Tuning a minibinder against an acyl-ACP thioesterase hotdog domain

The target was an acyl-ACP thioesterase N-terminal hotdog domain-containing protein from Bacteroidota, possibly just one domain of it. Its site comprised the hydrophobic N-terminal stretch, the strand that follows and part of a nearby helix.

Target sequence: MVCWKFIPVNFALMAHQFEHTITVLPEHLDNQNHVNNVIYLQFMQDIAIEHWNSVVPAAMEAEIVWVVKRHEVDYHAPALLGDELLVKTYTGALSTVAWDRHCEIIRLRDRKKIISSKSAWVCLDRKTGRPRRIDDAIKAVFD

Starting minibinder, 82 residues: SPEAALEKLFRRKGVELSPEQIREALRLLEAREGDEAILLKTSKDMAVIYKKRNGYFLAAKAKIDKDWKVLSNDSLVSVPAQ

Predicted structure:
């Protein structure tokens, strides 16, 4: 038996953690038929942008943009053609000017850890391109 | 399709929802205006789905109390609505 109820969205969900899946395609591979280590950076940035865009208010989206200052990546095992990867991300430590973001990439078939990472993202004013303070409204986007 | 994507998601998370139940939930959600989520309670689990602006659904497995208050949720997943 399934019951249901409507509730307000801003009541309901902690948006701190986010995930999606990727299937490894030929275009992702290097000469050794492993996912190219640079391509993992694309996967990490893609999920970060998707996460932000999924929850950010439209007015705030129009005002700010995020750029990566630093990636720290551990490559635990290679991913191969046709692998189905679970990409998980969540926010971490927050400073006045930068926000850490963690990612993990796991192969679904055998739950092998492929990647773990920490990245530092800087908030910029979209119009001027200058760094912008991460204020309380921005901090609350993922609550 | 969003139904198929959500079915695969909830199966992976161990939430027992049929394709028909998911389809009905999406139909109900699509008929609404504004920022509301639908909570689906099974015998042991809870699913939360809501329509995100710009053509996405967001979904998660959740736990609620007796008053339908969300206590926790796992990772959000986005699914294109089209």
């Amino acid at each position: 038996m399934v019951c249901w109820k409507f509730i307000p969205v801003n009541f309901a969900l902690m948006a701190h953690q986010f995930e999606h899946t990727i299937t490894v395609l030929p275009e992702h591979l290097d000469n050794q038929n492993h996912v190219n280590n640079v391509i993992y950076l694309q996967f990490m940035q893609d999920i970060a942008i998707e996460h932000w865009n999924s929850v950010v208010p439209a007015a705030m989206e129009a005002e700010i943009v995020w750029v990566v200052k630093r990636h720290e990546v551990d490559y635990h095992a290679p991913a191969l053609l046709g692998d189905e990867l679970l990409v998980k991300t969540y926010t971490g430590a927050l400073s006045t000017v930068a926000w850490d973001r963690h990612c993990e990439i796991i192969r679904l078939r055998d739950r092998k850890k492929i990647i773990s990472s920490k990245s530092a993202w800087v908030c910029l004013d979209r119009k001027t391109g200058r760094p912008r303070r991460i204020d309380d409204a921005i901090k609350a986007v993922f609550d | 399709s969003p139904e198929a994507a959500l079915e695969k998601l909830f199966r992976r998370k161990g939430v027992e929802l049929s394709p028909e139940q998911i389809r009905e939930a999406l139909r109900l959600l699509e008929a609404r205006e504004g920022d509301e989520a639908i909570l689906l309670k099974t015998s042991k689990d809870m699913a939360v789905i809501y329509k995100k602006r710009n053509g996405y659904f967001l979904a998660a497995k959740a736990k609620i109390d007796k008053d339908w208050k969300v206590l926790s949720n796992d990772s959000l997943v986005s699914v294109p609505a089209q």

At the start, the binder's first strand paired with the backbone of target C3, K5 and I7, and its fifth strand with target Q17 and E19. All structures and binding effects described here were predicted by computer rather than measured. Each round mutated the current lead, meaning the best binder design so far, and was compared with it.

1. R12N replaced a first-helix arginine that formed a salt bridge with target E19 and lay against target L108. The variant was predicted to bind far worse. It could not be placed reliably on the target, but a short, neutral asparagine would presumably lack both the reach and the charge for that bridge.

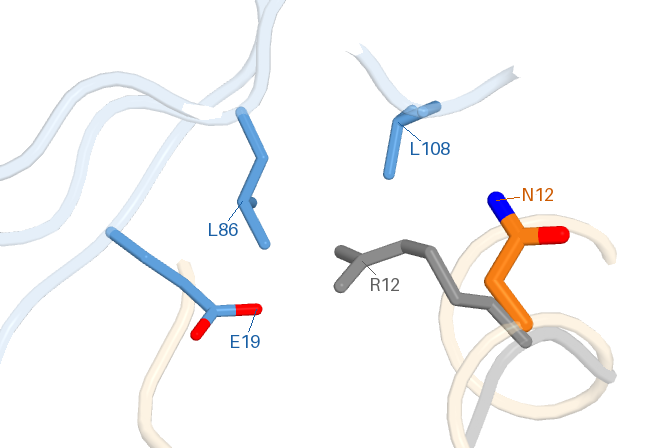
R12N overlaid on the earlier pose, with the old side chain gray, the new one orange and target E19, L86 and L108 blue. In every panel, a dashed line is a polar contact in that particular model; a bond that most other predictions lack is treated as absent in the text.

2. S75H changed a loop serine that touched target Q17, F18 and E19 and hydrogen-bonded to E19. The calculation disfavored it. No dependable binding mode emerged; a histidine ring may be too bulky so close to the paired strands.

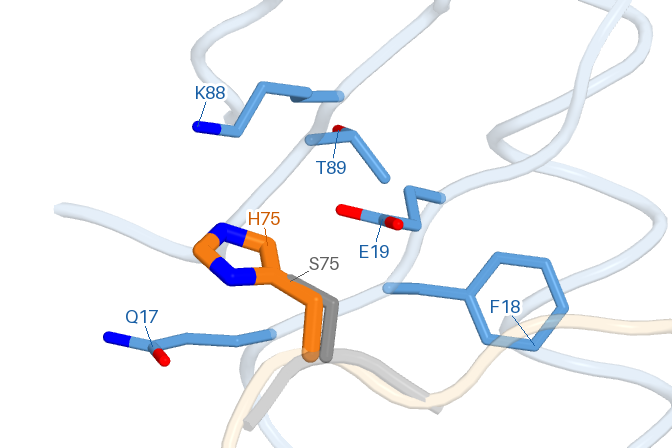
S75H beside target Q17, F18 and E19.

3. L28M/R32L altered a second-helix leucine resting on target W4 and a loop arginine resting on target F6. This was a poorer predicted binder. Its placement was uncertain, and either mutation could have spoiled the fit around those aromatic rings.

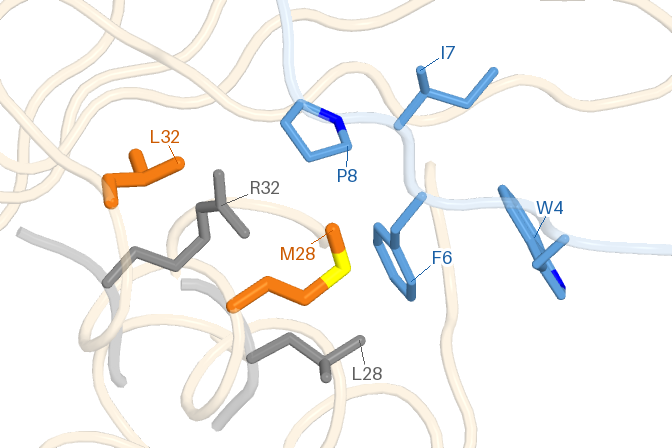
L28M/R32L near target W4 and F6.

4. D35I/R53W replaced a loop aspartate whose backbone bonded to target V9, and a second-strand arginine that bonded to the target V56 backbone and touched P57. The pair was strongly disfavored by the calculation. With no trustworthy complex to inspect, one can only suspect that bulky hydrophobes fit poorly at one or both of these polar positions.

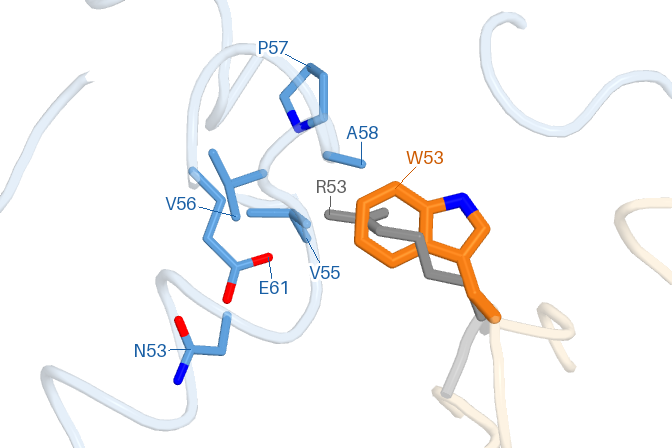
R53W overlaid on the earlier pose, near target V55, V56 and P57.

5. L40Y/S78T changed a first-strand leucine touching target V2 and W4, and a fifth-strand serine that touched target F18 and hydrogen-bonded to E50. Predicted binding was far worse. No reliable arrangement was found, though both mutations added bulk to interface strands, making crowding plausible.

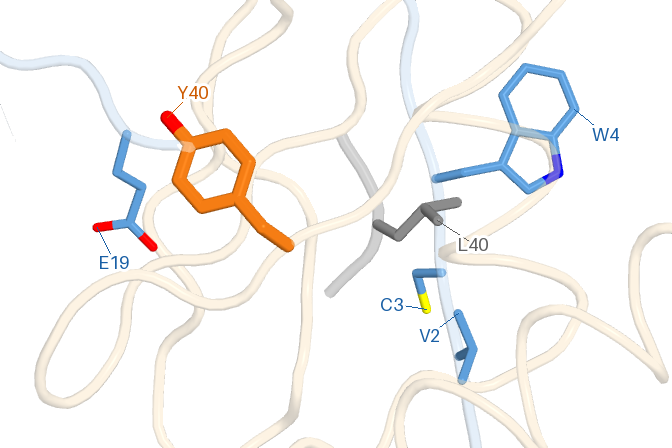
L40Y overlaid on the earlier pose, near target V2, C3 and W4.

6. A37L/L58I altered a first-strand alanine paired with the target I7 backbone and a third-strand leucine that grazed target F18, S54 and V55. The result was a much poorer predicted binder. Its position was unresolved; the larger side chain at 37 or the new branching at 58 may have obstructed packing. The starting design remained the current lead.

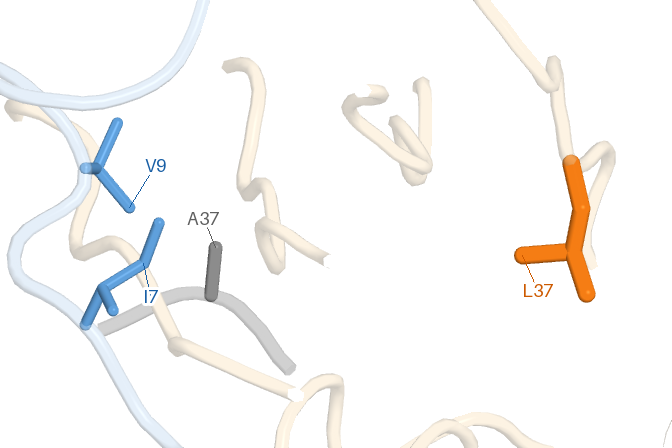
A37L overlaid on the earlier pose, beside target I7 and V9.

7. E36A/V77T replaced a first-strand glutamate lying against target F6 and a fifth-strand valine lying against target E19. The calculation favored the pair, and both were kept. A36 only brushed target V9, whereas T77 retained the contact with target E19 and added a hydrogen bond. Binder S78 also gained a backbone bond to E19. Threonine offers valine's shape with a hydroxyl suited to a carboxylate, a plausible benefit, although neither mutation was tested alone.

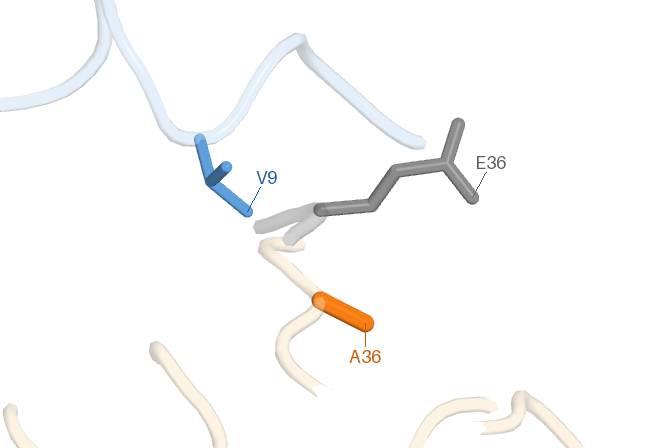
E36A near target V9, with the old binder overlaid on the new pose.

8. K13R/Y50F changed a first-helix lysine salt-bridged to target E19, and a second-strand tyrosine that touched target V9 and L13 and bonded to the V9 backbone. The variant was predicted to bind far worse. R13 kept the bridge, but F50 merely touched target V9, and binder T77 lost its bond to target E19. Removing the tyrosine hydroxyl may have been costly, though R13 could have contributed.

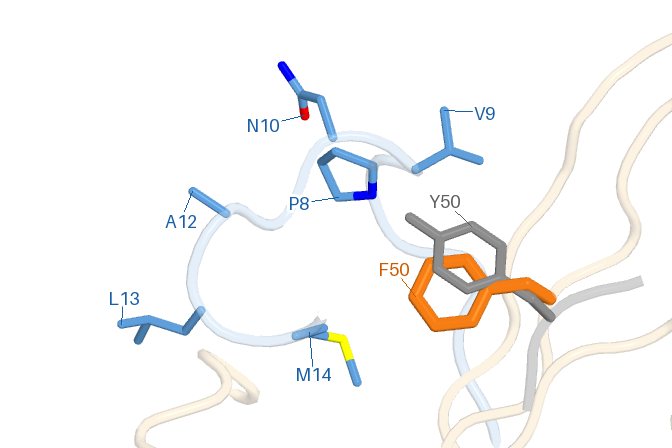
Y50F near target V9, N10 and L13.

9. K51Q replaced a second-strand lysine that had no lasting contact with the target. This better predicted binder became the current lead. Q51 only skimmed target F11 and L13, but binder I49 took over from V48 against target L13, and binder R53 engaged target V55. Removing a charge beside a hydrophobic patch may have let the strand settle differently.

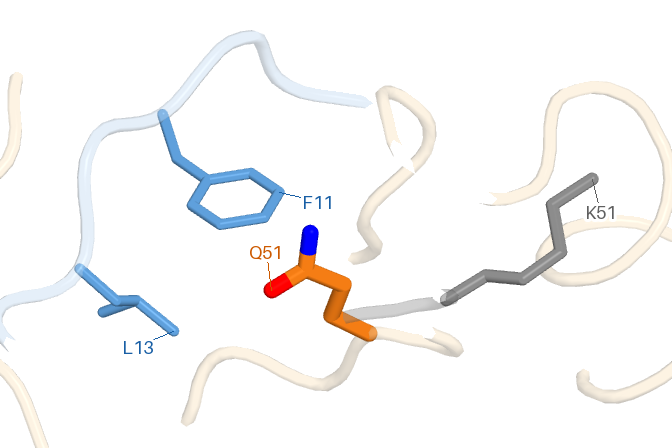
K51Q near target F11 and L13, with the old binder overlaid on the new pose.

10. M46Q changed a second-strand methionine that likewise made no consistent target contact. It was predicted to bind better and was carried forward. Q46 also stayed off the target, yet binder E24 and A25 now met target W4, and the backbone of binder Q21 hydrogen-bonded to it. The benefit was probably indirect, through a closer fit of the second helix.

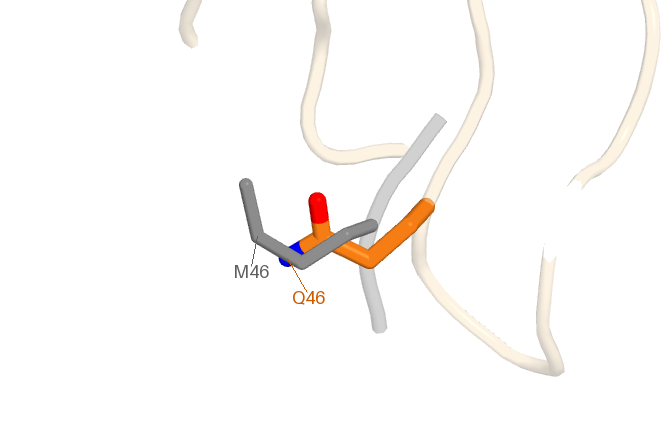
M46Q, with no target residue close enough to draw.

11. A25I/L76M altered the alanine now against target W4, and a fifth-strand leucine nestled among target L13, A15 and F18. The calculation strongly disfavored the combination. M76 kept the leucine's contacts and also reached target V55, while binder positions 17, 21, 24 and 25 all lost interactions with target W4. Isoleucine may have pushed the helix off that ring, although a cost from M76 cannot be excluded.

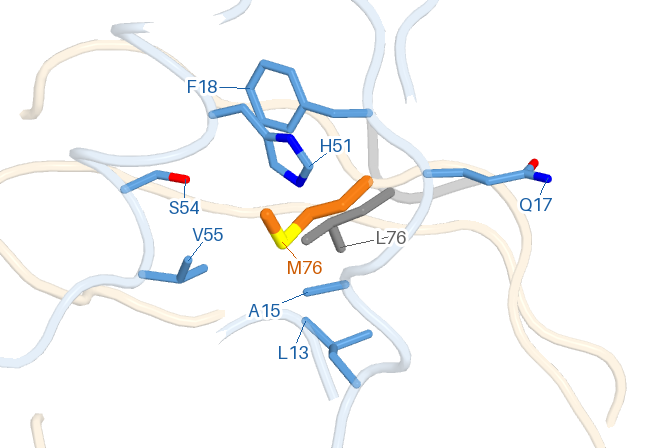
L76M among target L13, A15, F18 and V55.

12. L17M/E24P replaced a loop leucine and a second-helix glutamate, both touching target W4. This made a far poorer predicted binder. M17 moved to target V2, P24 lost contact, and binder Q21 and A25 gave up their interactions with target W4. Proline lacks the backbone NH that helices use for hydrogen bonding, so distortion is one possible cause.

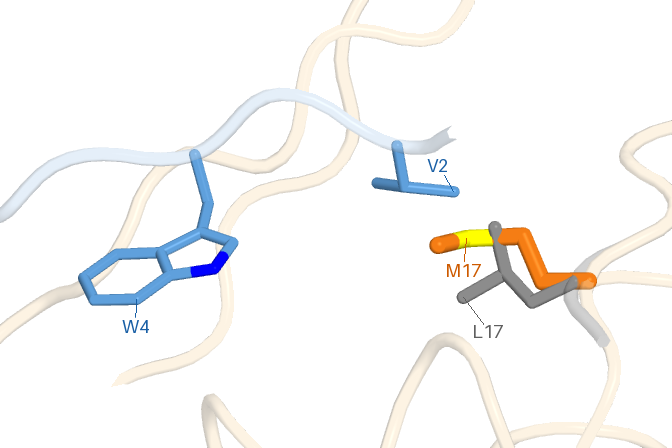
L17M beside target V2 and W4.

13. W68F shrank a loop aromatic that leaned on target K5. Predicted binding was about the same, and the current lead was retained. F68 still met target K5, suggesting that a single ring sufficed against the lysine's hydrocarbon stem.

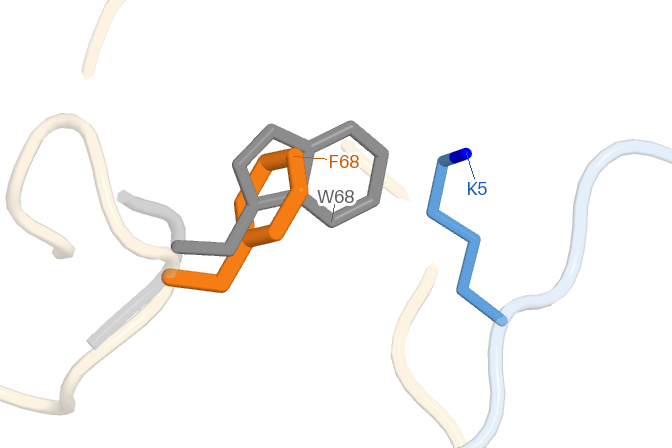
W68F beside target K5.

14. L17G/L39P changed the loop leucine on target W4, and a first-strand leucine that touched target I7 and paired with the K5 backbone. The variant was predicted to bind worse. G17 made no steady contact, and P39 touched target I7 and F11 but lost the backbone bond. Both losses could have mattered, since glycine has no side chain to pack and proline cannot donate a strand-pairing hydrogen bond.

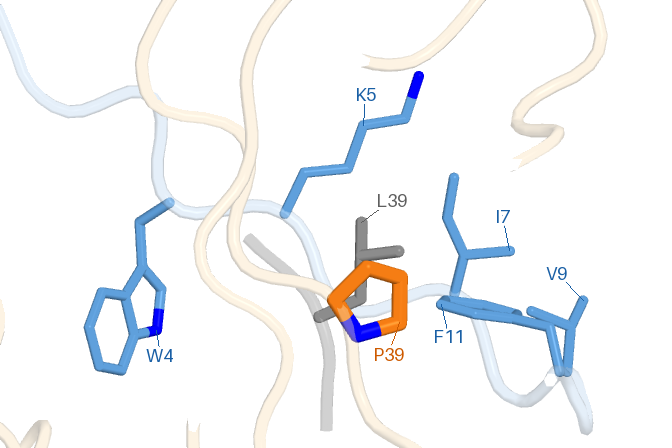
L39P near target K5, I7 and F11.

15. N73L replaced a fourth-strand asparagine that contacted target L13 and M14 and bonded to the M14 backbone. It was heavily disfavored by the calculation. L73 only grazed target F11, and several contacts with target W4 also vanished. Despite its hydrophobic neighbors, this position apparently relied on a hydrogen bond that a leucine side chain cannot make.

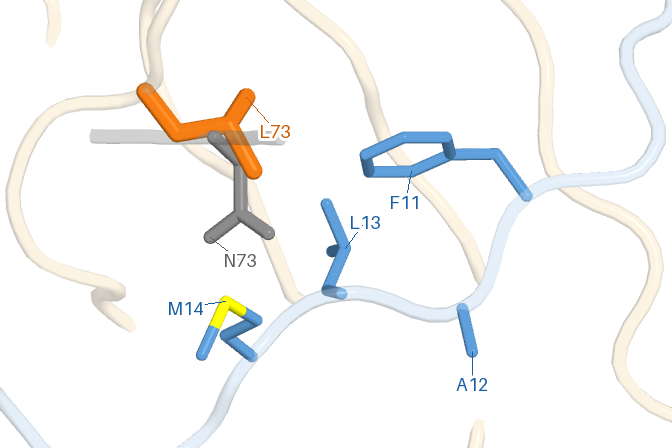
N73L near target F11, L13 and M14.

16. L9A/W68F trimmed a first-helix leucine with no regular target contact and revisited the aromatic on target K5. Predicted to bind better, this variant became the current lead. A9 stayed off the target and F68 kept its contact, while binder F10 reached target W4 and binder S75 bonded to the backbones of target Q17 and F18. Since W68F alone was neutral, the gain probably came from L9A or the pairing, perhaps by giving the first helix room to shift.

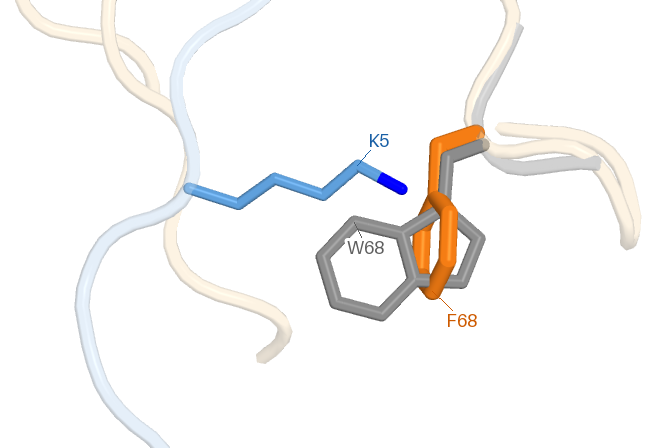
W68F beside target K5.

17. L39Q/L40D replaced two first-strand leucines, the first contacting target K5 and I7, the second target C3 and W4. Predicted binding was far worse, and neither was kept. The binder shifted on the target. Q39 preserved the backbone bond and D40 touched target V2 and W4, but binder F10 and Q21 lost their interactions with W4. Polar side chains, especially a charged one, likely suited this hydrophobic surface poorly.

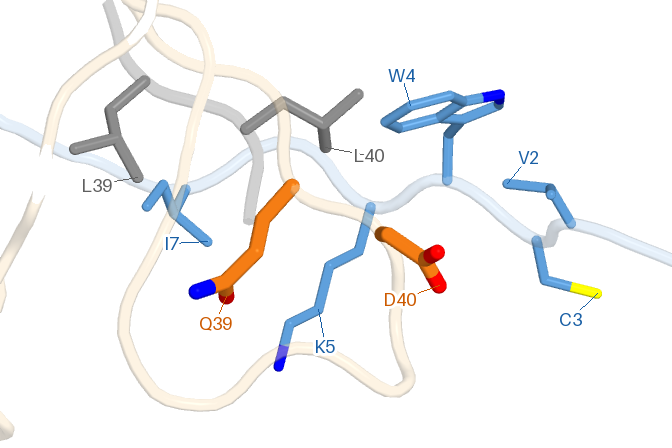
L39Q/L40D near target W4, K5 and I7, with the old binder overlaid on the new pose.

The best design came from round 16 and carried L9A/E36A/M46Q/K51Q/W68F/V77T. It was predicted to bind far better than the start, with a confidently modelled interface.

Final sequence: SPEAALEKAFRRKGVELSPEQIREALRLLEAREGDAAILLKTSKDQAVIYQKRNGYFLAAKAKIDKDFKVLSNDSLTSVPAQ

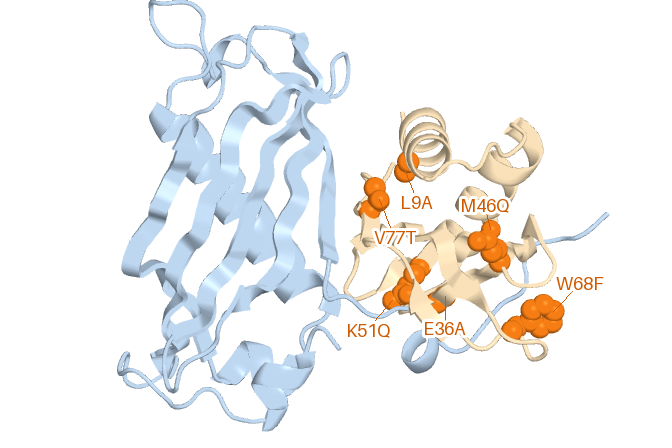
The final complex, with the target pale blue, the binder pale orange and the mutated side chains as orange spheres.

For this target, the predictions favor a binder that pairs its backbone along two stretches: binder A37 and L39 with target I7 and K5, and binder L76 and S78 with target Q17 and E19. They also favor a largely nonpolar enclosure for target W4, including binder F10, L17, L28, I38, L40 and a small A25, while binder L76 covers target L13, A15 and F18.

Around that core, they favor compact hydrogen-bonding side chains: binder N73 for the target M14 backbone, S75 and T77 for target E19, and S78 for target E50. Arginine is preferred to asparagine at binder position 12, glutamine suits positions 46 and 51, and either tryptophan or phenylalanine serves at 68.

The predictions argue against histidine at binder position 75 and leucine at 73. Less certainly, because these mutations came in pairs, they also discourage extra bulk at 25 or 37, proline at 24 or 39, tyrosine or aspartate at 40, and losing the hydroxyl at 50.